# Design review: a minibinder against a bacterial DUF503 domain-containing protein

Target, a DUF503 domain-containing protein: MLVGTLRVELLITDAFSLKEKRFILKSIKDKLRHRYNCSIAEIDYQDKWQHSVLGVALVSNDRRFIDAVIQKVLRTILEDHRIEVIDQLIEIF

Starting design, a 73-residue minibinder: GTYRLAWEDDGSTYALTLTEMAPDFFRADVVREDKDGNINWVITYVWRRPGETLRDLALRVRDFFVRHVRANQ

The site centres on a target strand running from D87 to F93, with helical residues including R63, D67 and Q71 alongside. The binder's fourth strand pairs with it through backbone hydrogen bonds, from binder W41 to target I92 and from binder I43 to target I90. F64, F65 and H68 on the binder's helix gather around target L89, while R27 on its third strand forms a salt bridge with target D67.

All structures and binding effects described here are computed, and none has been measured. Each design is made from, and compared with, the best one so far, called the template.

## 1. F64K

With F64K, the design is more likely to bind, by the model. The phenylalanine on the binder's helix lies against target D87 and L89, whereas the lysine forms a salt bridge with D87. Binder Y45 also gains a backbone hydrogen bond to target Q88. A positive charge plausibly suits the neighbouring carboxylate better than a nonpolar ring does. F64K enters the template.

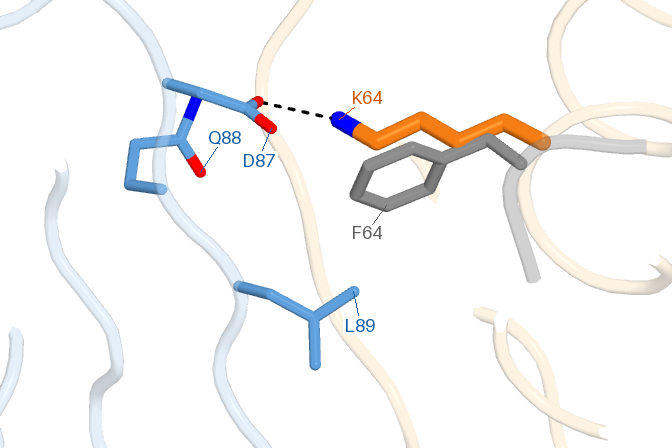
F64K beside target D87, Q88 and L89, with the old side chain in gray, the new one in orange and target residues in blue. Here and below, any dashes link polar atoms that lie close in one sampled model; some don't hold up in repeat predictions, and the text doesn't count them.

## 2. R27V+V42K

The model finds R27V+V42K far less likely to bind, and the template stays. In the template, binder R27 pairs with target D67, and binder V42 rests on target L89 and E91. The mutant cannot be placed reliably, so its contacts are unknown. Removing the salt bridge and bringing a charge near L89 could each do harm, but this design does not separate them.

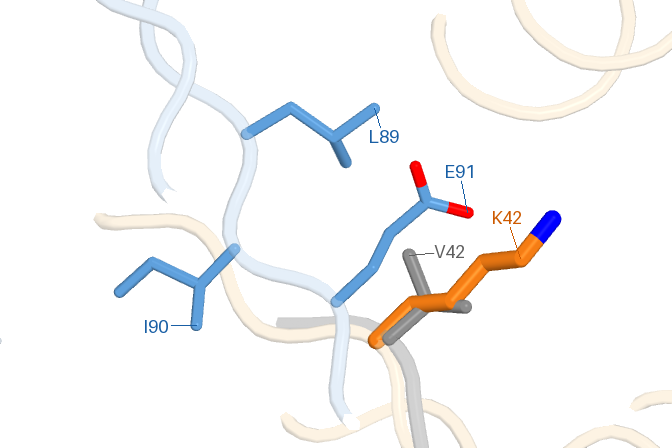
V42K with target L89, I90 and E91.

## 3. W41F

W41F leaves the predicted likelihood of binding about the same and is not kept. The tryptophan on the binder's fourth strand touches target R63 and I92. The smaller phenylalanine loses the packing against I92 but retains the R63 contact and the backbone hydrogen bond to I92, which suggests that a single aromatic ring is enough here.

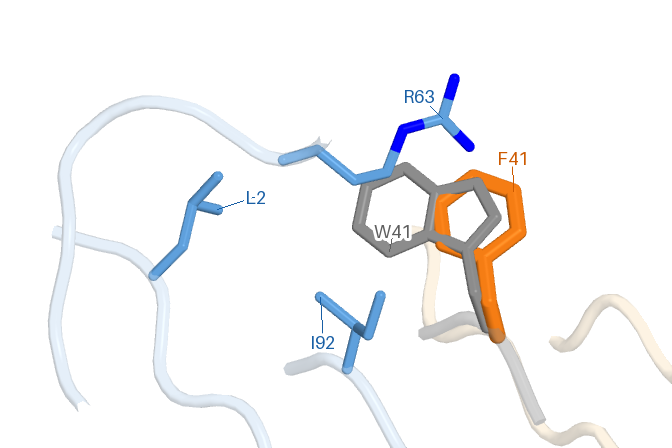
W41F with target L2, R63 and I92.

## 4. I43L

By the model, I43L is less likely to bind, so isoleucine stays. Binder I43 sits in the middle of the paired strand, where it both packs against target I90 and hydrogen-bonds to its backbone. With leucine, no dependable complex is predicted. The side chains are equal in size, so shape may be the cause: isoleucine branches at the beta carbon, which favors a strand conformation.

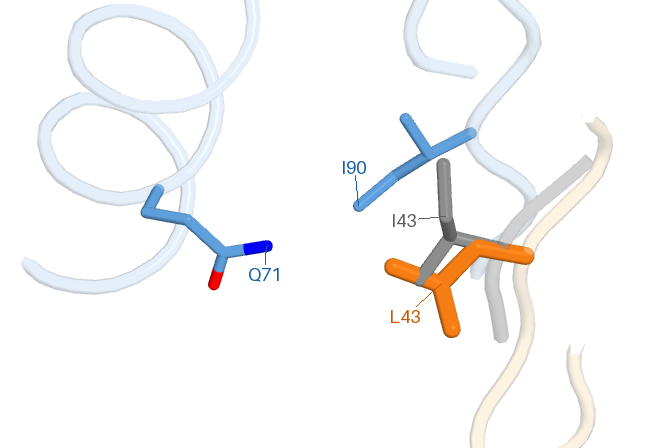
I43L with target Q71 and I90.

## 5. V30I

V30I is about as likely to bind as the template, by the model, and is left out. The position lies on the binder's third strand, and neither valine nor isoleucine makes lasting contact with the target. The extra carbon appears to be tolerated without adding to the interface.

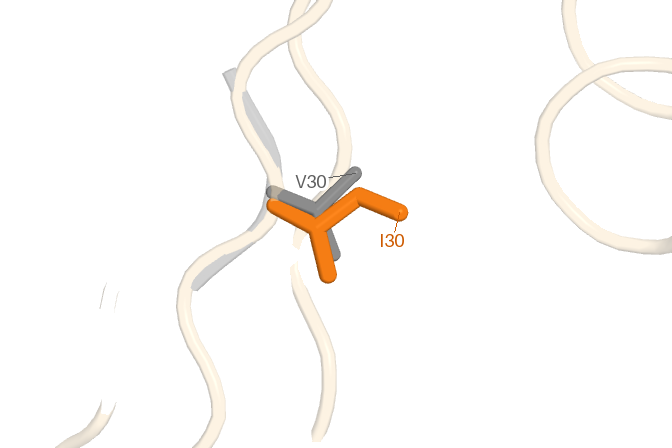
V30I, with no target residue near enough to be drawn.

## 6. K64E

K64E makes binding less likely in the model, and the template keeps its lysine. The mutation reverses the charge of the helix residue that pairs with target D87, and the binder's position becomes uncertain. A reasonable inference is that repulsion between carboxylates replaces the attraction of the salt bridge.

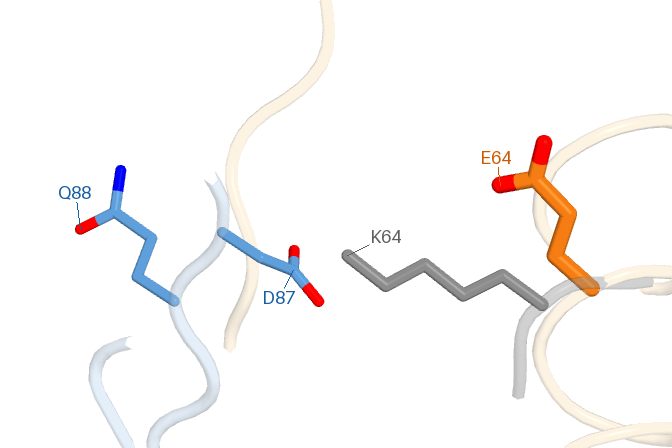
K64E with target D87 and Q88.

## 7. K64Y

The predicted chance of binding hardly moves with K64Y, so K64 remains. Tyrosine exchanges the salt bridge with target D87 for a hydrogen bond and lays its ring against D87 and L89. Binder Y45 loses its backbone hydrogen bond to target Q88. These gains and losses seem to balance, with the hydroxyl offering D87 a polar partner that the original phenylalanine lacks.

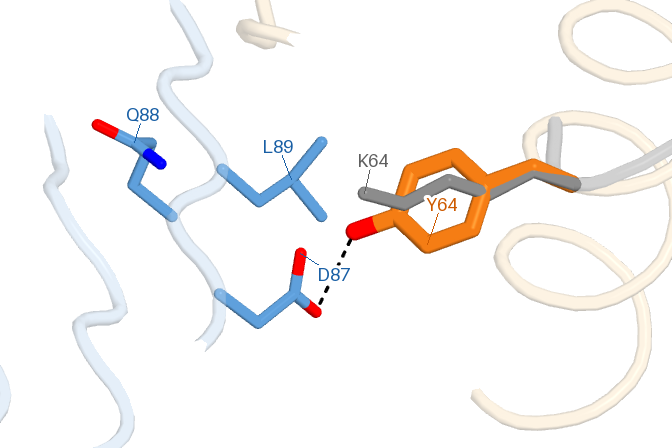
K64Y with target D87, Q88 and L89.

## 8. N40F+T44I

N40F+T44I is far less likely to bind, by the model, and is set aside. On the template's fourth strand, N40 touches target F93, and T44 hydrogen-bonds to target Q88, including its backbone. The mutant yields no trustworthy arrangement to inspect. Isoleucine lacks threonine's hydroxyl, which may cost the bonding to Q88, but the bulky ring at position 40 could also contribute.

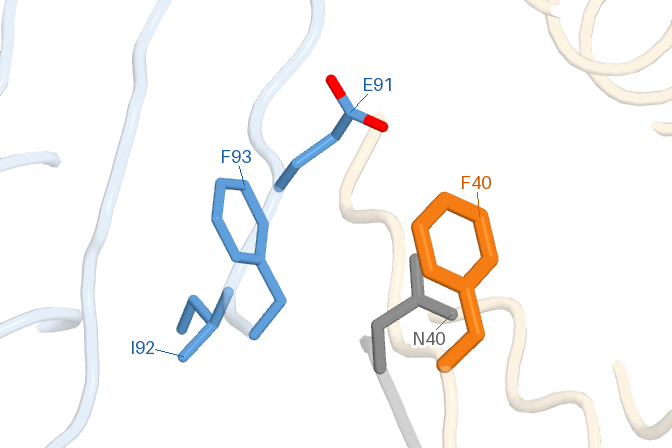
N40F with target E91, I92 and F93.

## 9. T44M+V46I

The model rates T44M+V46I less likely to bind, and neither mutation is kept. Binder M44 leans on target L89 in place of threonine's hydrogen bonds to target Q88. Binder I46 only grazes Q88, where valine has no consistent contact.

Further along the strand, binder N40 gains contact with target E91 and a hydrogen bond to the backbone of target I92, while binder W41 loses its packing on I92. The missing polar group at position 44 is a plausible cause, though it is not tested alone.

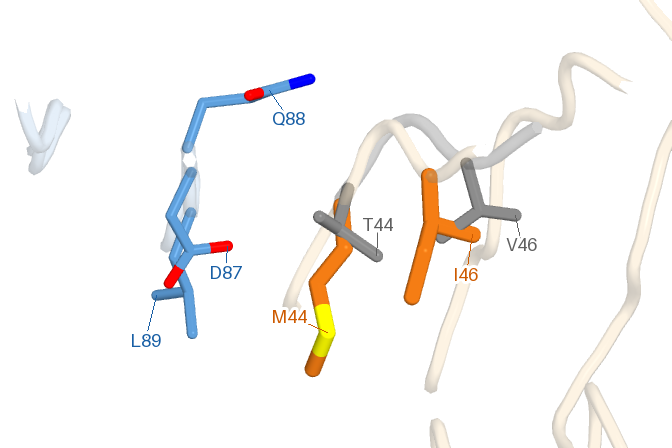
T44M+V46I with target D87, Q88 and L89.

## 10. R27E+N40L

R27E+N40L comes out roughly level with the template in predicted likelihood of binding and does not replace it. Binder E27 gives up arginine's salt bridge with target D67 and finds no stable partner. Binder L40 touches target F93, as asparagine does. Either the salt bridge is dispensable in this setting, or leucine against the aromatic ring makes up for it.

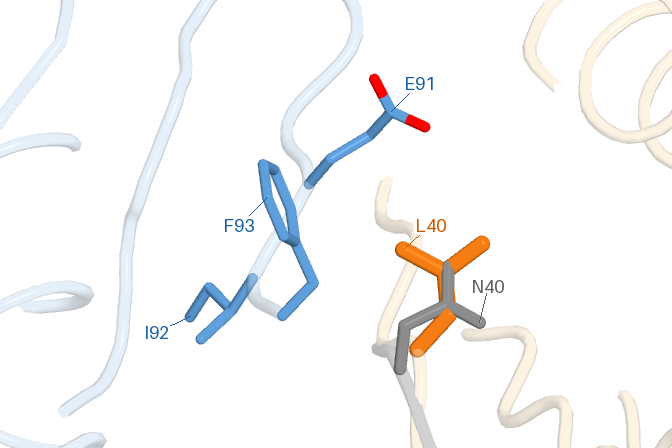
N40L with target E91, I92 and F93.

## 11. R27E+K64Y

With R27E+K64Y, binding is far less likely, by the model, and the template stands. The mutations remove the binder's salt bridges to target D67 and D87, and no reliable placement emerges. K64Y is neutral alone, and R27E is tolerated alongside N40L. The binder may be able to spare either salt bridge but not both, or N40L may mask a cost of R27E in design 10.

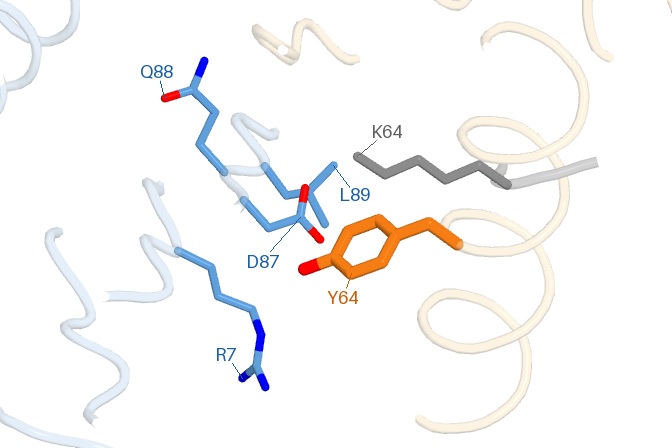
K64Y with target R7, D87, Q88 and L89.

## 12. N40R+V42Y

The model judges N40R+V42Y more likely to bind, and both mutations join F64K in the template. Binder R40 keeps the contact with target F93 and adds a salt bridge with target E91. Binder Y42 covers target L89 and E91, as valine does, but with a broader side chain. The new charge pair and the larger surface may both help, and their shares are unknown.

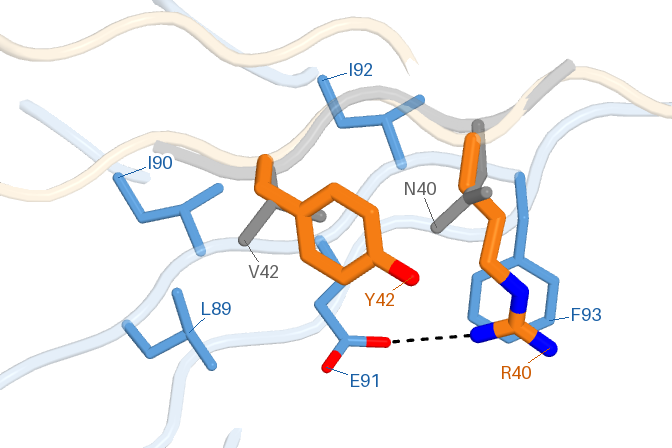
N40R+V42Y with target L89, I90, E91, I92 and F93.

## 13. Y42R

Y42R is far less likely to bind in the model, so tyrosine stays. The binder's new arginine still touches target E91 and even forms a salt bridge with it, but the contact with target L89 disappears. Since binder R40 already pairs with E91, another positive charge may offer little in return for the loss of aromatic packing.

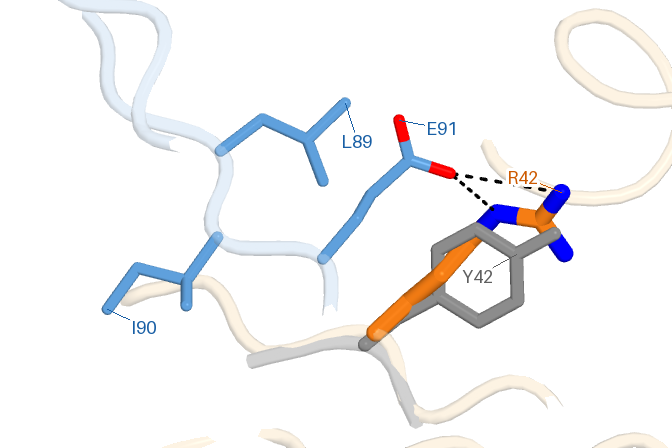
Y42R with target L89, I90 and E91.

## 14. R40K+W41E

By the model, R40K+W41E makes binding far less likely, and the pair is dropped. Binder K40 preserves the salt bridge with target E91 and the contact with target F93. Binder E41 keeps the backbone bond to target I92, but trades tryptophan's packing on target R63, D67 and I92 for a salt bridge with R63. Binder H68 also loses a hydrogen bond to E91. The contacts point toward the lost aromatic surface, although a cost from R40K cannot be excluded.

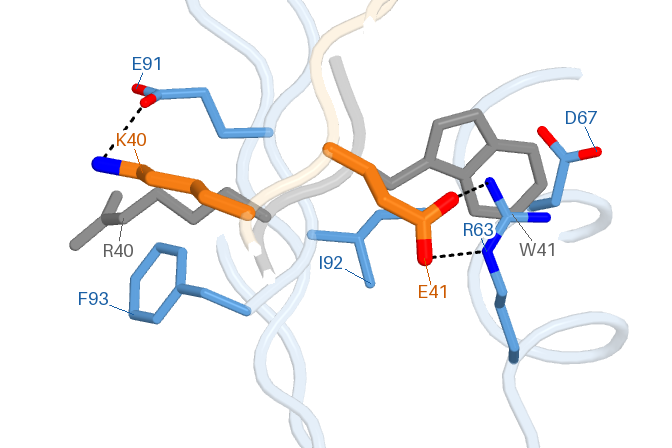
R40K+W41E with target R63, D67, E91, I92 and F93.

## 15. Y45F

Y45F is neither clearly more nor less likely to bind, by the model, and the template keeps Y45. This tyrosine on the binder's fourth strand hydrogen-bonds to target Q71 and lies against target Q88. Phenylalanine loses that bond but packs against target Q71, L74 and Q88. The hydroxyl seems optional, perhaps because the added packing offsets its loss.

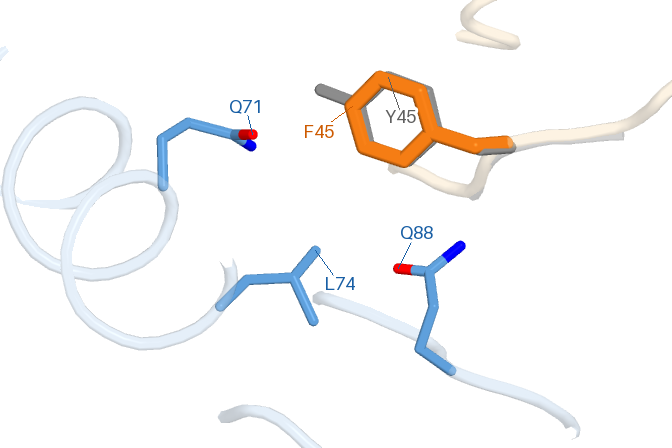
Y45F with target Q71, L74 and Q88.

## 16. H68Y

The modelled likelihood of binding is essentially unchanged by H68Y, which is not carried forward. From the binder's helix, histidine touches target L89 and hydrogen-bonds to target E91. Tyrosine does both and also packs against E91. Either polar ring appears to fill the role, and the extra contact brings no evident benefit.

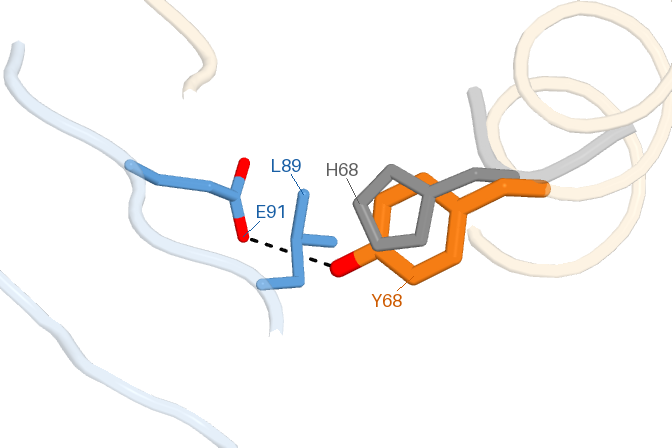
H68Y with target L89 and E91.

## 17. T44Q+F65I

T44Q+F65I is far more likely to bind, by the model, and becomes the template. Binder Q44 retains threonine's hydrogen bond to the backbone of target Q88, and exchanges the other bond to Q88 for one to target D87. On the helix, binder I65 only brushes target L89, where phenylalanine packs against it. Binder Y45 gains contact with target L74.

Glutamine's longer reach may suit this polar patch, and the smaller residue at 65 may let the binder settle differently. The mutations arrive together, so neither can be given the credit.

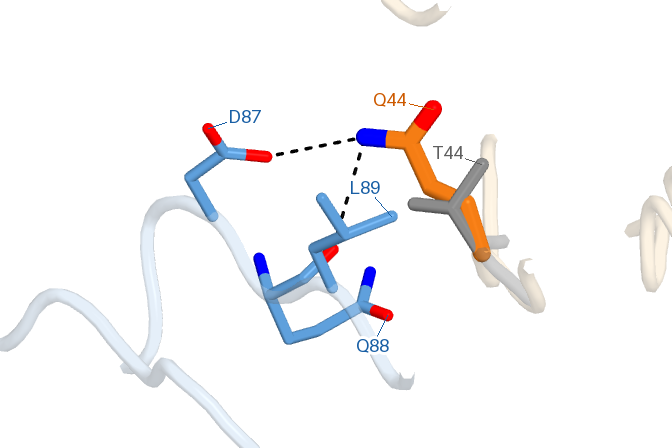
T44Q with target D87, Q88 and L89.

## 18. Y42N

The model makes Y42N far less likely to bind, and the template is unchanged. Asparagine hydrogen-bonds to target E91, where the binder's tyrosine packs against it. Binder Q44 also loses its bonds to target D87 and the Q88 backbone, touching target L89 instead. As in design 13, a polar link to E91 does not replace the ring, whose bulk may help position the rest of the strand.

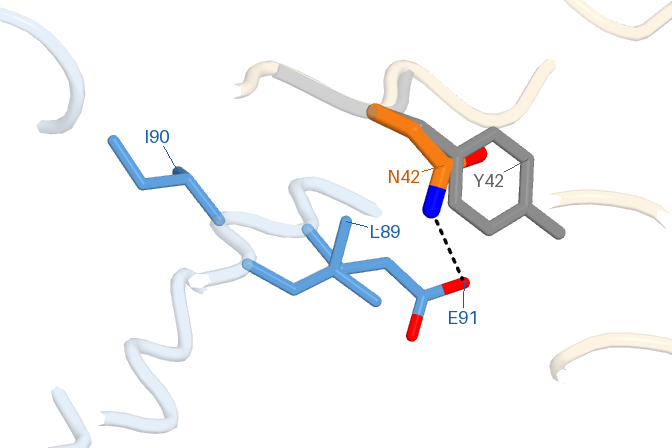
Y42N with target L89, I90 and E91.

## The resulting design

The best design of the series carries N40R+V42Y+T44Q+F64K+F65I. By the model, it is far more likely to bind than the starting design, and its interface is predicted with confidence.

Final sequence: GTYRLAWEDDGSTYALTLTEMAPDFFRADVVREDKDGNIRWYIQYVWRRPGETLRDLALRVRDKIVRHVRANQ

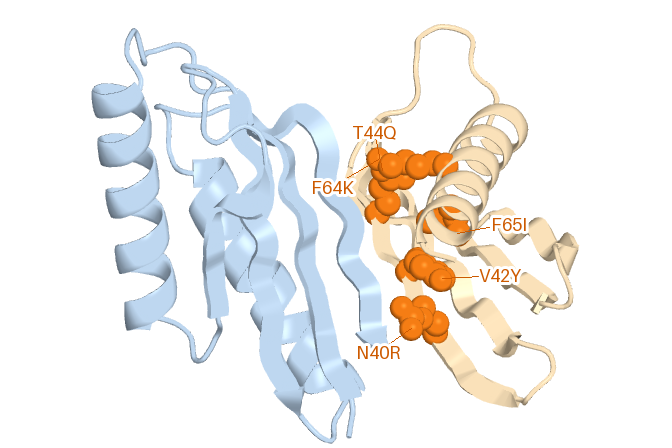
The whole final complex, with the target in pale blue, the binder in pale orange and the side chains that differ from the start as orange spheres.

## What this target wants from a binder

The predictions favor a binder strand, positions 40 to 45, that pairs with the target backbone at Q88, I90 and I92. Its packing is best served by isoleucine at 43 against target I90, tyrosine at 42 over target E91, and aromatic rings at 41 and 45, facing target R63 and L74 respectively. Phenylalanine does about as well as the original residue at either 41 or 45.

Around that strand, the predictions favor positive or hydrogen-bonding partners for the target's acidic residues. Binder R40 and a polar ring at 68 meet target E91, while binder K64 and Q44 meet target D87. The support for R40 comes jointly with Y42, and that for Q44 jointly with I65. Binder R27 pairs with target D67 and is prudent to keep, although one design tolerates its loss.

On the binder, the predictions argue against an acid at 64, leucine at 43, arginine or asparagine at 42, and removing the positive charges at 27 and 64 together. Nonpolar residues at 44, lysine at 42 and glutamate at 41 are also suspect, though each appears only alongside another mutation. Designs that trade aromatic packing at 41 or 42 for a salt bridge or hydrogen bond are all predicted to be far less likely to bind.